# Side-chain replacements in a minibinder for a MarR-family regulator

The target was a MarR-family DNA-binding transcriptional regulator from Actinomycetes. Its binding site was mostly helical, mixing nonpolar patches with charged side chains.

Target sequence: MTDEPAHRDDDGDDDRDHDAYSCARAWVALSTAHALVTDRLSAALTESCGLSMNDFEVLLRLNRVAPPGLRLGDLQPAVRLSQPSLSRMIARLAYRGLVRRERDPDDGRSVLISITEAGAAQLRRAAPVHADTLREVLLDRLTPAEHDSLAAVLDRVAGISPVGPPETRSDQI

Starting 69-residue binder: HIKEALKEFLKPFEGFVEALKENPDKSKSDELLIEFLKSEGIPHEMKPKFEISYIADLVFVYAEWYEEM

In silico complex, binder last:
């Protein structure tokens, strides 16, 4: 136990431990901000329009889709719900007259979901509430430069920004 | 109040909103947003399809409300 490689690793271990600490803080901050912003949006939509955040996002996705609509699998990326939970939510939206479920005429096993005129009207009523709440919880809290930096950093975290700073690469010479 | 919030969010997307007015086919909104992002030099090629669609969906409904008011 006494012959540790710490002597050769001591120069880098403090930087590596700080990087790990900074990573943990970033993860907690990201998770917390997403949860709190989402909760505020859902509360505002519920109070003003009787829509959860998930309801809003499903209607949003369907609003630009021509009849006969989308399958449950096509809607699932819009929400973080299991297919059974999404199916139950669609049933509730259909009971409220906001969406319609129809058999796919080309595939009798599939159900297609489309927005109704009442659903589109409810979505339009929700839009200003959604925008005003998003302004309060995000737009007003950051400078324009901070919004740009946040989006750029989060794109890298998500793996959707392929270009990093070029001057740090070892083969630049 | 509420008009101001939508106006603030729509302003950066004026070119996209104009494209939507000129192309009322809702199914082309994703393509129009991609063309807009290209014209602004904004990275878009690796964005997930659901994110492009989500932005287009949101701006579309914001613009729809703003035009009706």
């Amino acid at each position: 136990m006494t012959d540790e490689p710490a002597h050769r690793d001591d120069d880098g271990d403090d930087d590596r431990d700080h990087d790990a600490y900074s990573c943990a803080r970033a993860w907690v901050a990201l998770s917390t901000a997403h949860a709190l912003v989402t909760d505020r949006l859902s509360a505002a939509l519920t109070e003003s329009c009787g829509l959860s955040m998930n309801d809003f996002e499903v209607l949003l996705r369907l609003n630009r889709v021509a009849p006969p609509g989308l399958r449950l699998g096509d809607l699932q990326p819009a929400v973080r719900l299991s297919q059974p939970s999404l199916s139950r939510m669609i049933a509730r939206l259909a009971y409220r007259g906001l969406v319609r479920r129809e058999r796919d005429p080309d595939d009798g096993r599939s159900v297609l979901i489309s927005i109704t005129e009442a659903g589109a009207a409810q979505l339009r009523r929700a839009a200003p509430v959604h925008a005003d709440t998003l302004r309060e919880v995000l737009l007003d809290r950051l400078t324009p430069a901070e919004h740009d930096s946040l989006a750029a950093v989060l794109d890298r975290v998500a793996g959707i920004s392929p270009v990093g700073p070029p001057e740090t690469r070892s083969d630049q010479i | 109040h509420i008009k101001e919030a939508l106006k603030e969010f729509l302003k950066p997307f004026e070119g996209f909103v104009e494209a939507l007015k000129e192309n009322p086919d809702k199914s082309k909104s994703d393509e129009l947003l991609i063309e807009f992002l290209k014209s602004e030099g904004i990275p878009h090629e690796m964005k997930p399809k659901f994110e492009i669609s989500y932005i287009a969906d949101l701006v579309f409904v914001y613009a729809e409300w703003y035009e009706e008011m």

All structures and outcomes here were computed from a structural model and remain unverified by experiment. Each candidate was made by replacing binder residues in the running best, and only predicted improvements were carried forward.

## Trp65Ala

Consider Trp65Ala, in helix 4: relative to the start, predicted affinity was greatly raised. Tryptophan had rested on target Pro128. Alanine met both target Arg124 and Pro128, and binder Met69 also reached that proline. Removing the bulky ring may have let the helix settle more snugly. This candidate became the running best.

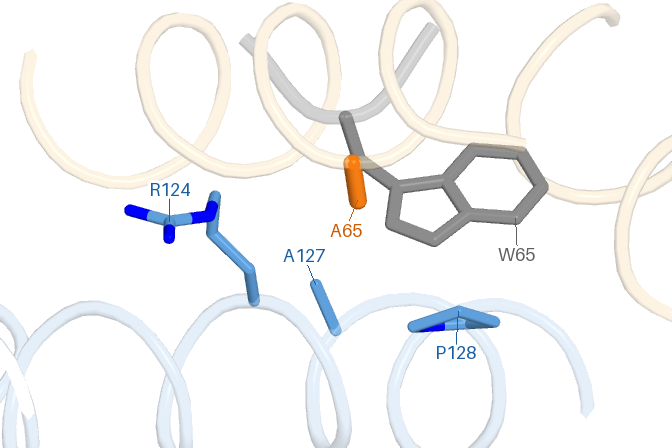
Trp65Ala beside target Arg124 and Pro128, with the old side chain gray, the new one orange and target residues blue. Dashes in these pictures mark polar contacts in a single prediction; some don't hold up in repeat predictions, and the text doesn't count them.

## Leu6Ala

In the computational screen, Leu6Ala was predicted to weaken binding severely. This helix 1 leucine had covered target Pro128 and Ala131, whereas alanine only grazed the latter. A methyl group was probably too short to fill this nonpolar patch.

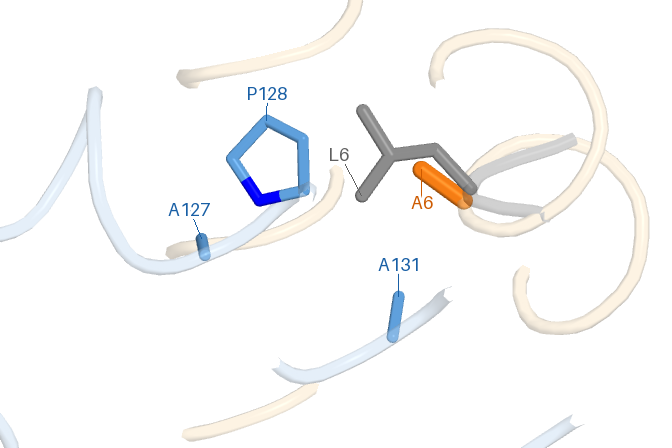
Leu6Ala with target Ala127, Pro128 and Ala131.

## His1Met

Predicted affinity after His1Met stood about level with that of the running best. A hydrogen bond from the binder's N-terminal backbone to target Arg135 gave way to faint contact with target Asp132 and Arg135, suggesting that the bond contributed little.

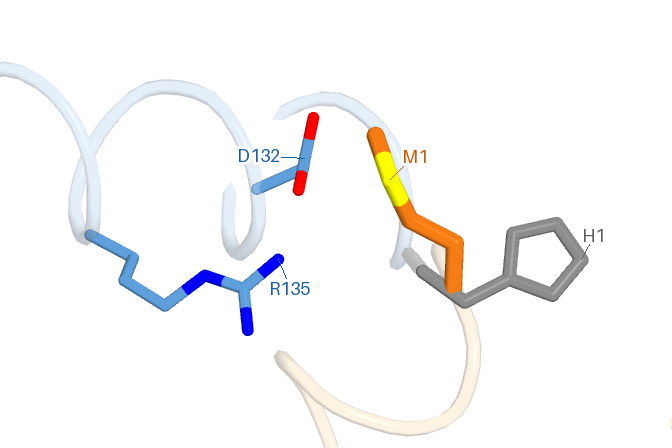
His1Met with target Asp132 and Arg135.

## Leu58Ile

Benchmarked against the running best, Leu58Ile ranked about equally for predicted binding. Both isomers reached from helix 4 to target Phe56 and Leu60, although isoleucine lost target His130. Covering the hydrophobic pair apparently sufficed.

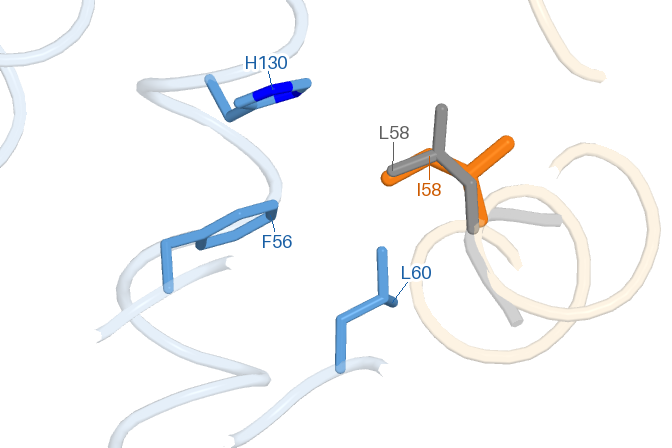
Leu58Ile with target Phe56, Leu60 and His130.

## His1Tyr, Lys26His, Asp30Glu and Pro48Val

The candidate with His1Tyr, Lys26His, Asp30Glu and Pro48Val was predicted to bind far worse. In helix 3, His26 met target Arg61 and Arg64 but lacked lysine's hydrogen bond to target Asn63, and Glu30 lost aspartate's salt bridge to target Arg64. Binder Tyr1 only brushed target Arg135, and the loop residue Val48 left target Ile160. These losses may have added up, but none was isolated.

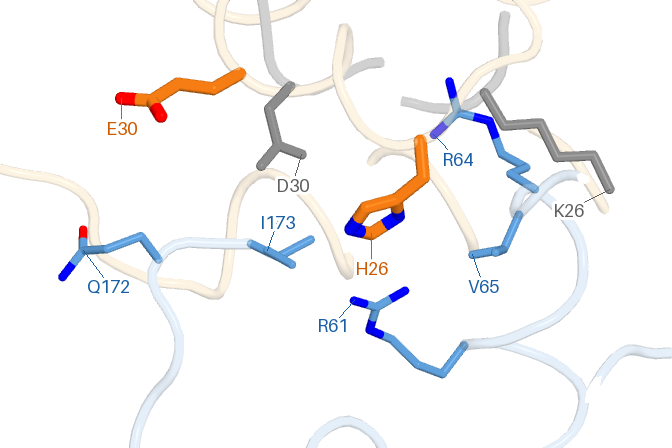
Lys26His and Asp30Glu near target Arg61 and Arg64, with the old binder laid onto the new pose.

## Leu6Phe, Lys26Ala, Glu51Ser and Ser53Glu

In modelled binding, the candidate with Leu6Phe, Lys26Ala, Glu51Ser and Ser53Glu was impaired. Binder Phe6 added target Ala127 to leucine's contacts, Ser51 removed a negative charge near target Asp155, and Glu53 traded a backbone hydrogen bond to target Arg64 for a salt bridge with target Arg61. However, binder Ala26 lost the bond to target Asn63, and helix 1 lost Glu8's salt bridge to target Arg135. Attractive new contacts thus did not guarantee a gain, and no single replacement could be blamed.

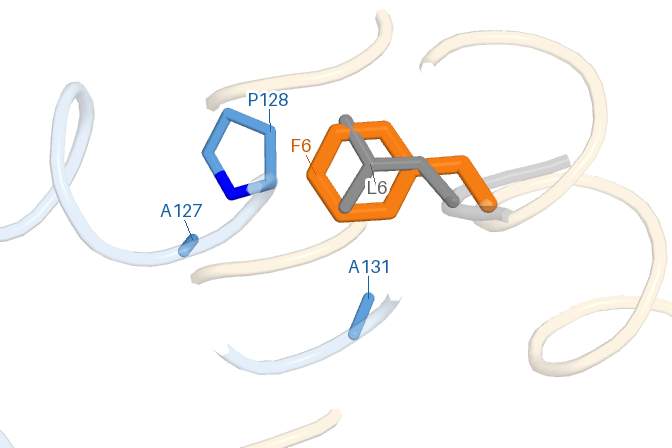
Leu6Phe with target Ala127, Pro128 and Ala131.

## Asp57Ile

Consider Asp57Ile, in helix 4: predicted affinity was neither appreciably raised nor lowered. Isoleucine gave up the salt bridge with target Arg64 but lay against target Leu60, Asn63 and Arg64. This packing, with new hydrogen bonds nearby, may have compensated.

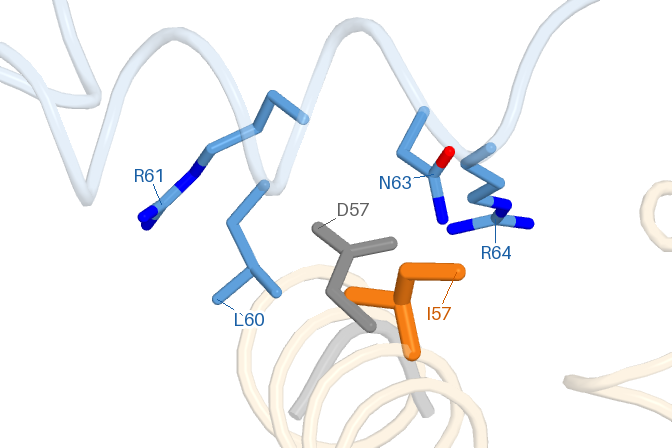
Asp57Ile with target Leu60, Asn63 and Arg64.

## Asp57Gly

Asp57Gly was predicted to leave binding essentially unchanged. Glycine merely skimmed target Leu60 and Arg64, offering neither the salt bridge nor substitute packing. This suggested a simpler reading of position 57: its side chain contributed little overall.

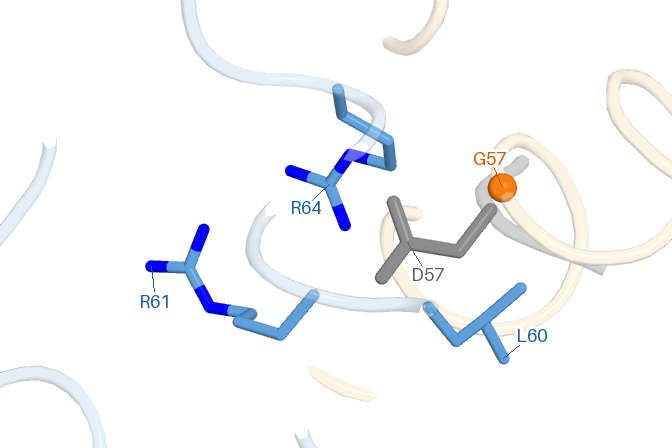
Asp57Gly with target Leu60, Arg61 and Arg64.

## Ser29Lys

Computed affinity after Ser29Lys stood roughly level with that of the running best. Either helix 3 residue leaned on target Arg64. Binder Lys26 and Phe60 stopped packing against that arginine, at no evident net cost.

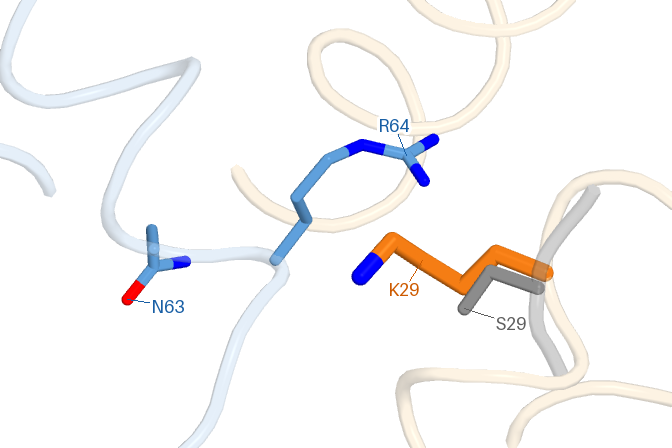
Ser29Lys with target Asn63 and Arg64.

## Glu64His

Against the running best, Glu64His ranked about equally for modelled binding. Histidine kept this helix 4 position's contact with target Arg124 but lost glutamate's hydrogen bond to target Asn63, so neither that bond nor the negative charge seemed essential.

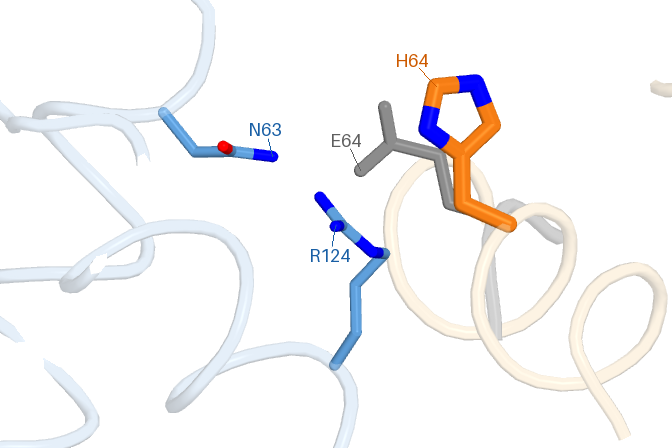
Glu64His with target Asn63 and Arg124.

## Ile2Gly

The Ile2Gly candidate was predicted to bind the target better. Isoleucine, early in helix 1, had pressed against target Pro128 and Asp132, which glycine hardly reached. Binder Leu6, however, gained target Ala127. Less bulk may have let the helix seat better, though the contacts did not fully explain the gain. Ile2Gly joined Trp65Ala in the running best.

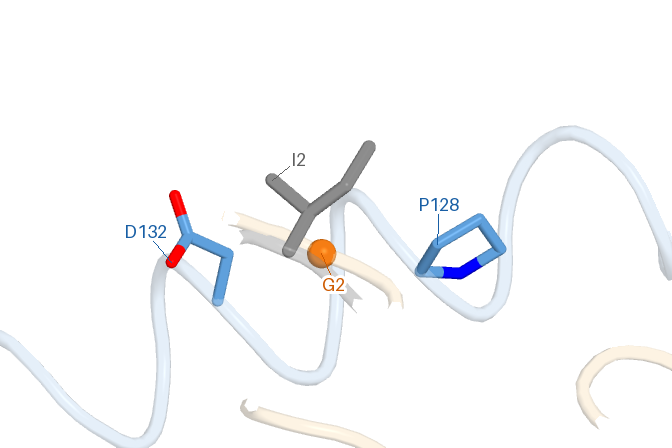
Ile2Gly with target Pro128 and Asp132.

## Lys47Phe

In predicted binding, the Lys47Phe candidate was practically unchanged. This loop position exchanged a salt bridge with target Asp155 for a glancing contact with target Pro162. Salt bridges often yield little because water competes for both charges, as may have happened here.

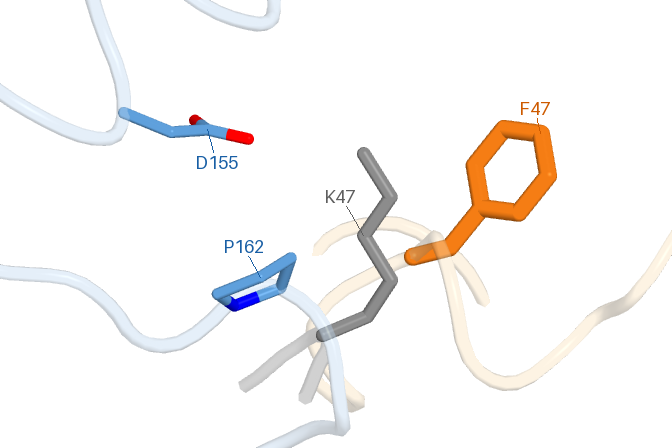
Lys47Phe with target Asp155 and Pro162.

## Glu4Lys, Phe9Trp, Tyr62Ser and Ala65Arg

Consider Glu4Lys, Phe9Trp, Tyr62Ser and Ala65Arg together: predicted affinity was sharply lowered. Binder Trp9 kept target Ala131 and Leu134 but lost Arg135 and Leu139. Binder Ser62 lacked tyrosine's hydrogen bond to target His130 and nearly all its packing against target Ala127 and Ala131. Binder Arg65 brought positive charge near target Arg125, while position 4 had little contact either way. Poorer nonpolar packing and charge repulsion were plausible causes, but could not be separated.

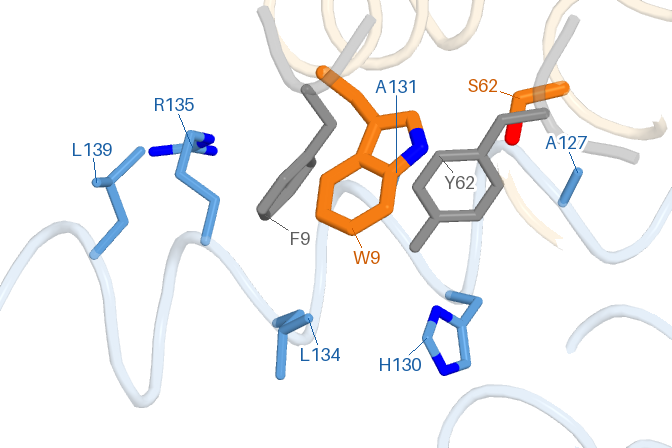
Phe9Trp and Tyr62Ser with target Ala127, His130, Ala131, Leu134, Arg135 and Leu139.

## Phe50Arg

In the screen, Phe50Arg was predicted to leave binding about the same. Phenylalanine, in helix 4, had no stable partner in the running best. Arginine reached target Pro77, but that contact apparently added little.

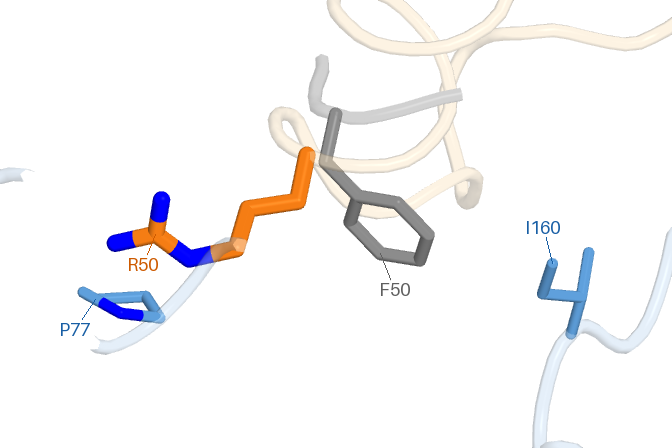
Phe50Arg with target Pro77 and Ile160.

## His44Val

Expected affinity after His44Val stood about level with that of the running best. Neither loop residue held a lasting target contact. Binder Lys47 lost its salt bridge to target Asp155, which again appeared dispensable.

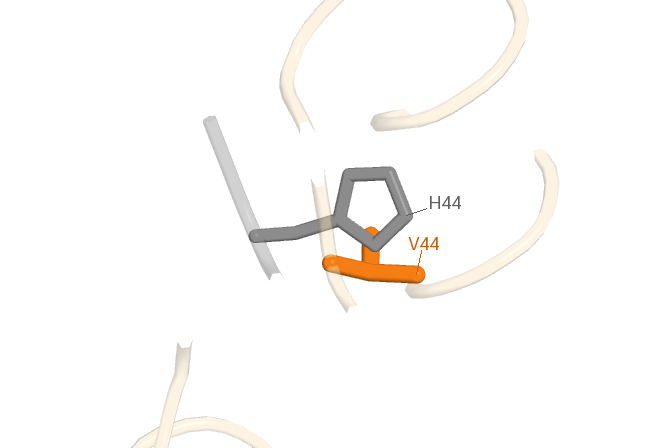
His44Val, with no target residue close enough to be drawn.

## His44Val, Pro48Thr, Phe50Arg and Phe60Arg

Benchmarked against the running best, the combination of His44Val, Pro48Thr, Phe50Arg and Phe60Arg ranked higher for predicted binding. Binder Thr48 preserved proline's contact with target Ile160, and Arg50 hydrogen-bonded to the backbone of target Pro77. Binder Val44 still had no partner, and Arg60 lost phenylalanine's faint contact with target Asn63.

His44Val and Phe50Arg had each been neutral alone, so the gain presumably arose from the other replacements or from their combination. All four were carried forward.

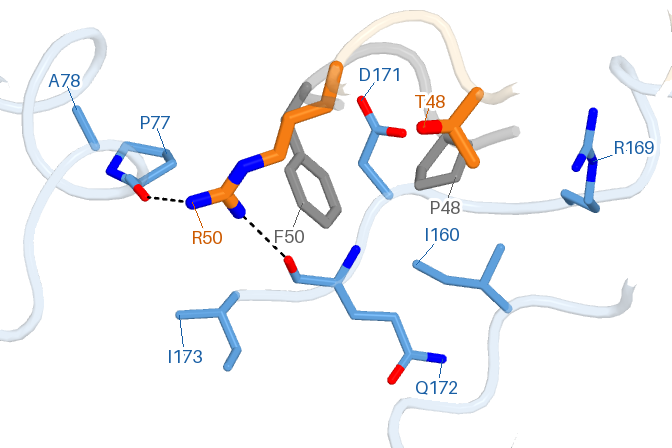
Phe50Arg and Pro48Thr with target Pro77, Ala78 and Ile160.

## Glu8Lys

The Glu8Lys candidate was predicted to bind about as well as the running best. Reversing this helix 1 charge preserved contact with target Leu139 and removed both a salt bridge to target Arg135 and a like-charge pairing with target Asp140. The two effects may have cancelled.

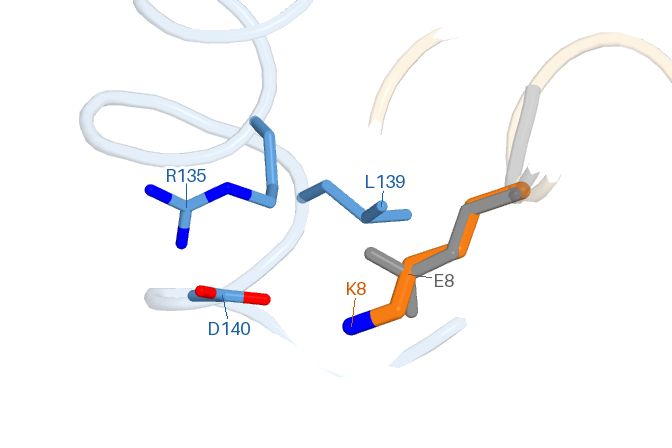
Glu8Lys with target Arg135, Leu139 and Asp140.

## Glu45Asn, Asp57Ile, Val61Tyr and Tyr62Val

In predicted binding, the candidate with Glu45Asn, Asp57Ile, Val61Tyr and Tyr62Val was severely impaired. It could not be placed reliably on the target, so its contacts were unknown. Binder Glu45 had lacked a stable partner, and Asp57Ile had been tolerated earlier, casting suspicion on the other two. Tyrosine may have crowded valine's place against target Leu60 and Leu123, while binder Val62 lacked a hydroxyl to offer target His130.

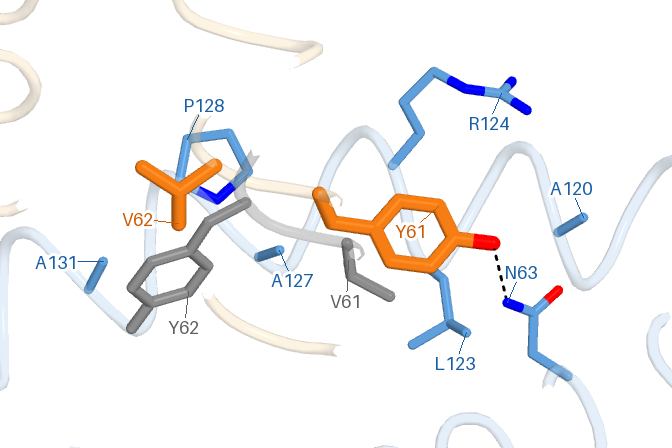
Val61Tyr and Tyr62Val with target Leu123, Arg124, Ala127 and Ala131.

## The overall best design

The best design carried Ile2Gly, His44Val, Pro48Thr, Phe50Arg, Phe60Arg and Trp65Ala. It was predicted to bind far better than the start, with a confidently modelled interface.

Final sequence: HGKEALKEFLKPFEGFVEALKENPDKSKSDELLIEFLKSEGIPVEMKTKREISYIADLVRVYAEAYEEM

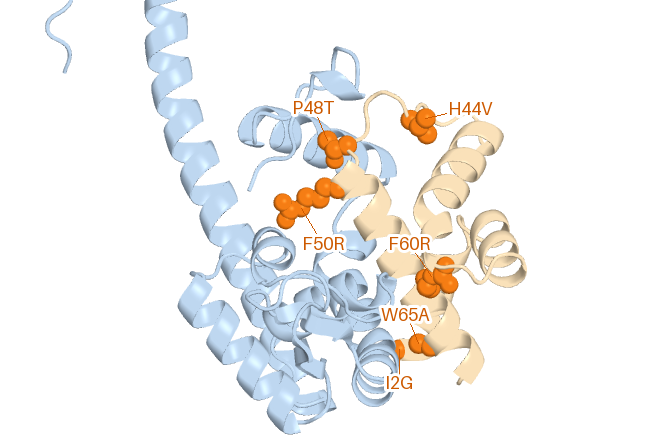
The final complex, with the target pale blue, the binder pale orange and side chains that differ from the start as orange spheres.

## What this target wants from a binder

The predictions favored closely fitted hydrophobic side chains on binder helices 1 and 4: leucine at 6 against target Ala127, Pro128 and Ala131, and leucine or isoleucine at 58 against target Phe56. They also supported keeping Phe9 near target Leu134 and Leu139, compact Val61 against target Leu60 and Leu123, and Tyr62 bonded to target His130, although these three were only replaced in groups. Beside target Pro128, small residues were preferred at binder positions 2 and 65.

Around this core, the predictions favored binder Val44, Thr48, Arg50 and Arg60 as a set. Binder Lys26 and Asp30, facing target Asn63 and Arg64, seemed worth retaining, again on grouped evidence, whereas the salt bridges from positions 8, 47 and 57 were individually expendable. The predictions argued against trimming binder Leu6 or restoring tryptophan at 65 and, less certainly, against shrinking Tyr62, enlarging Phe9 or Val61, or placing positive charge beside target Arg125.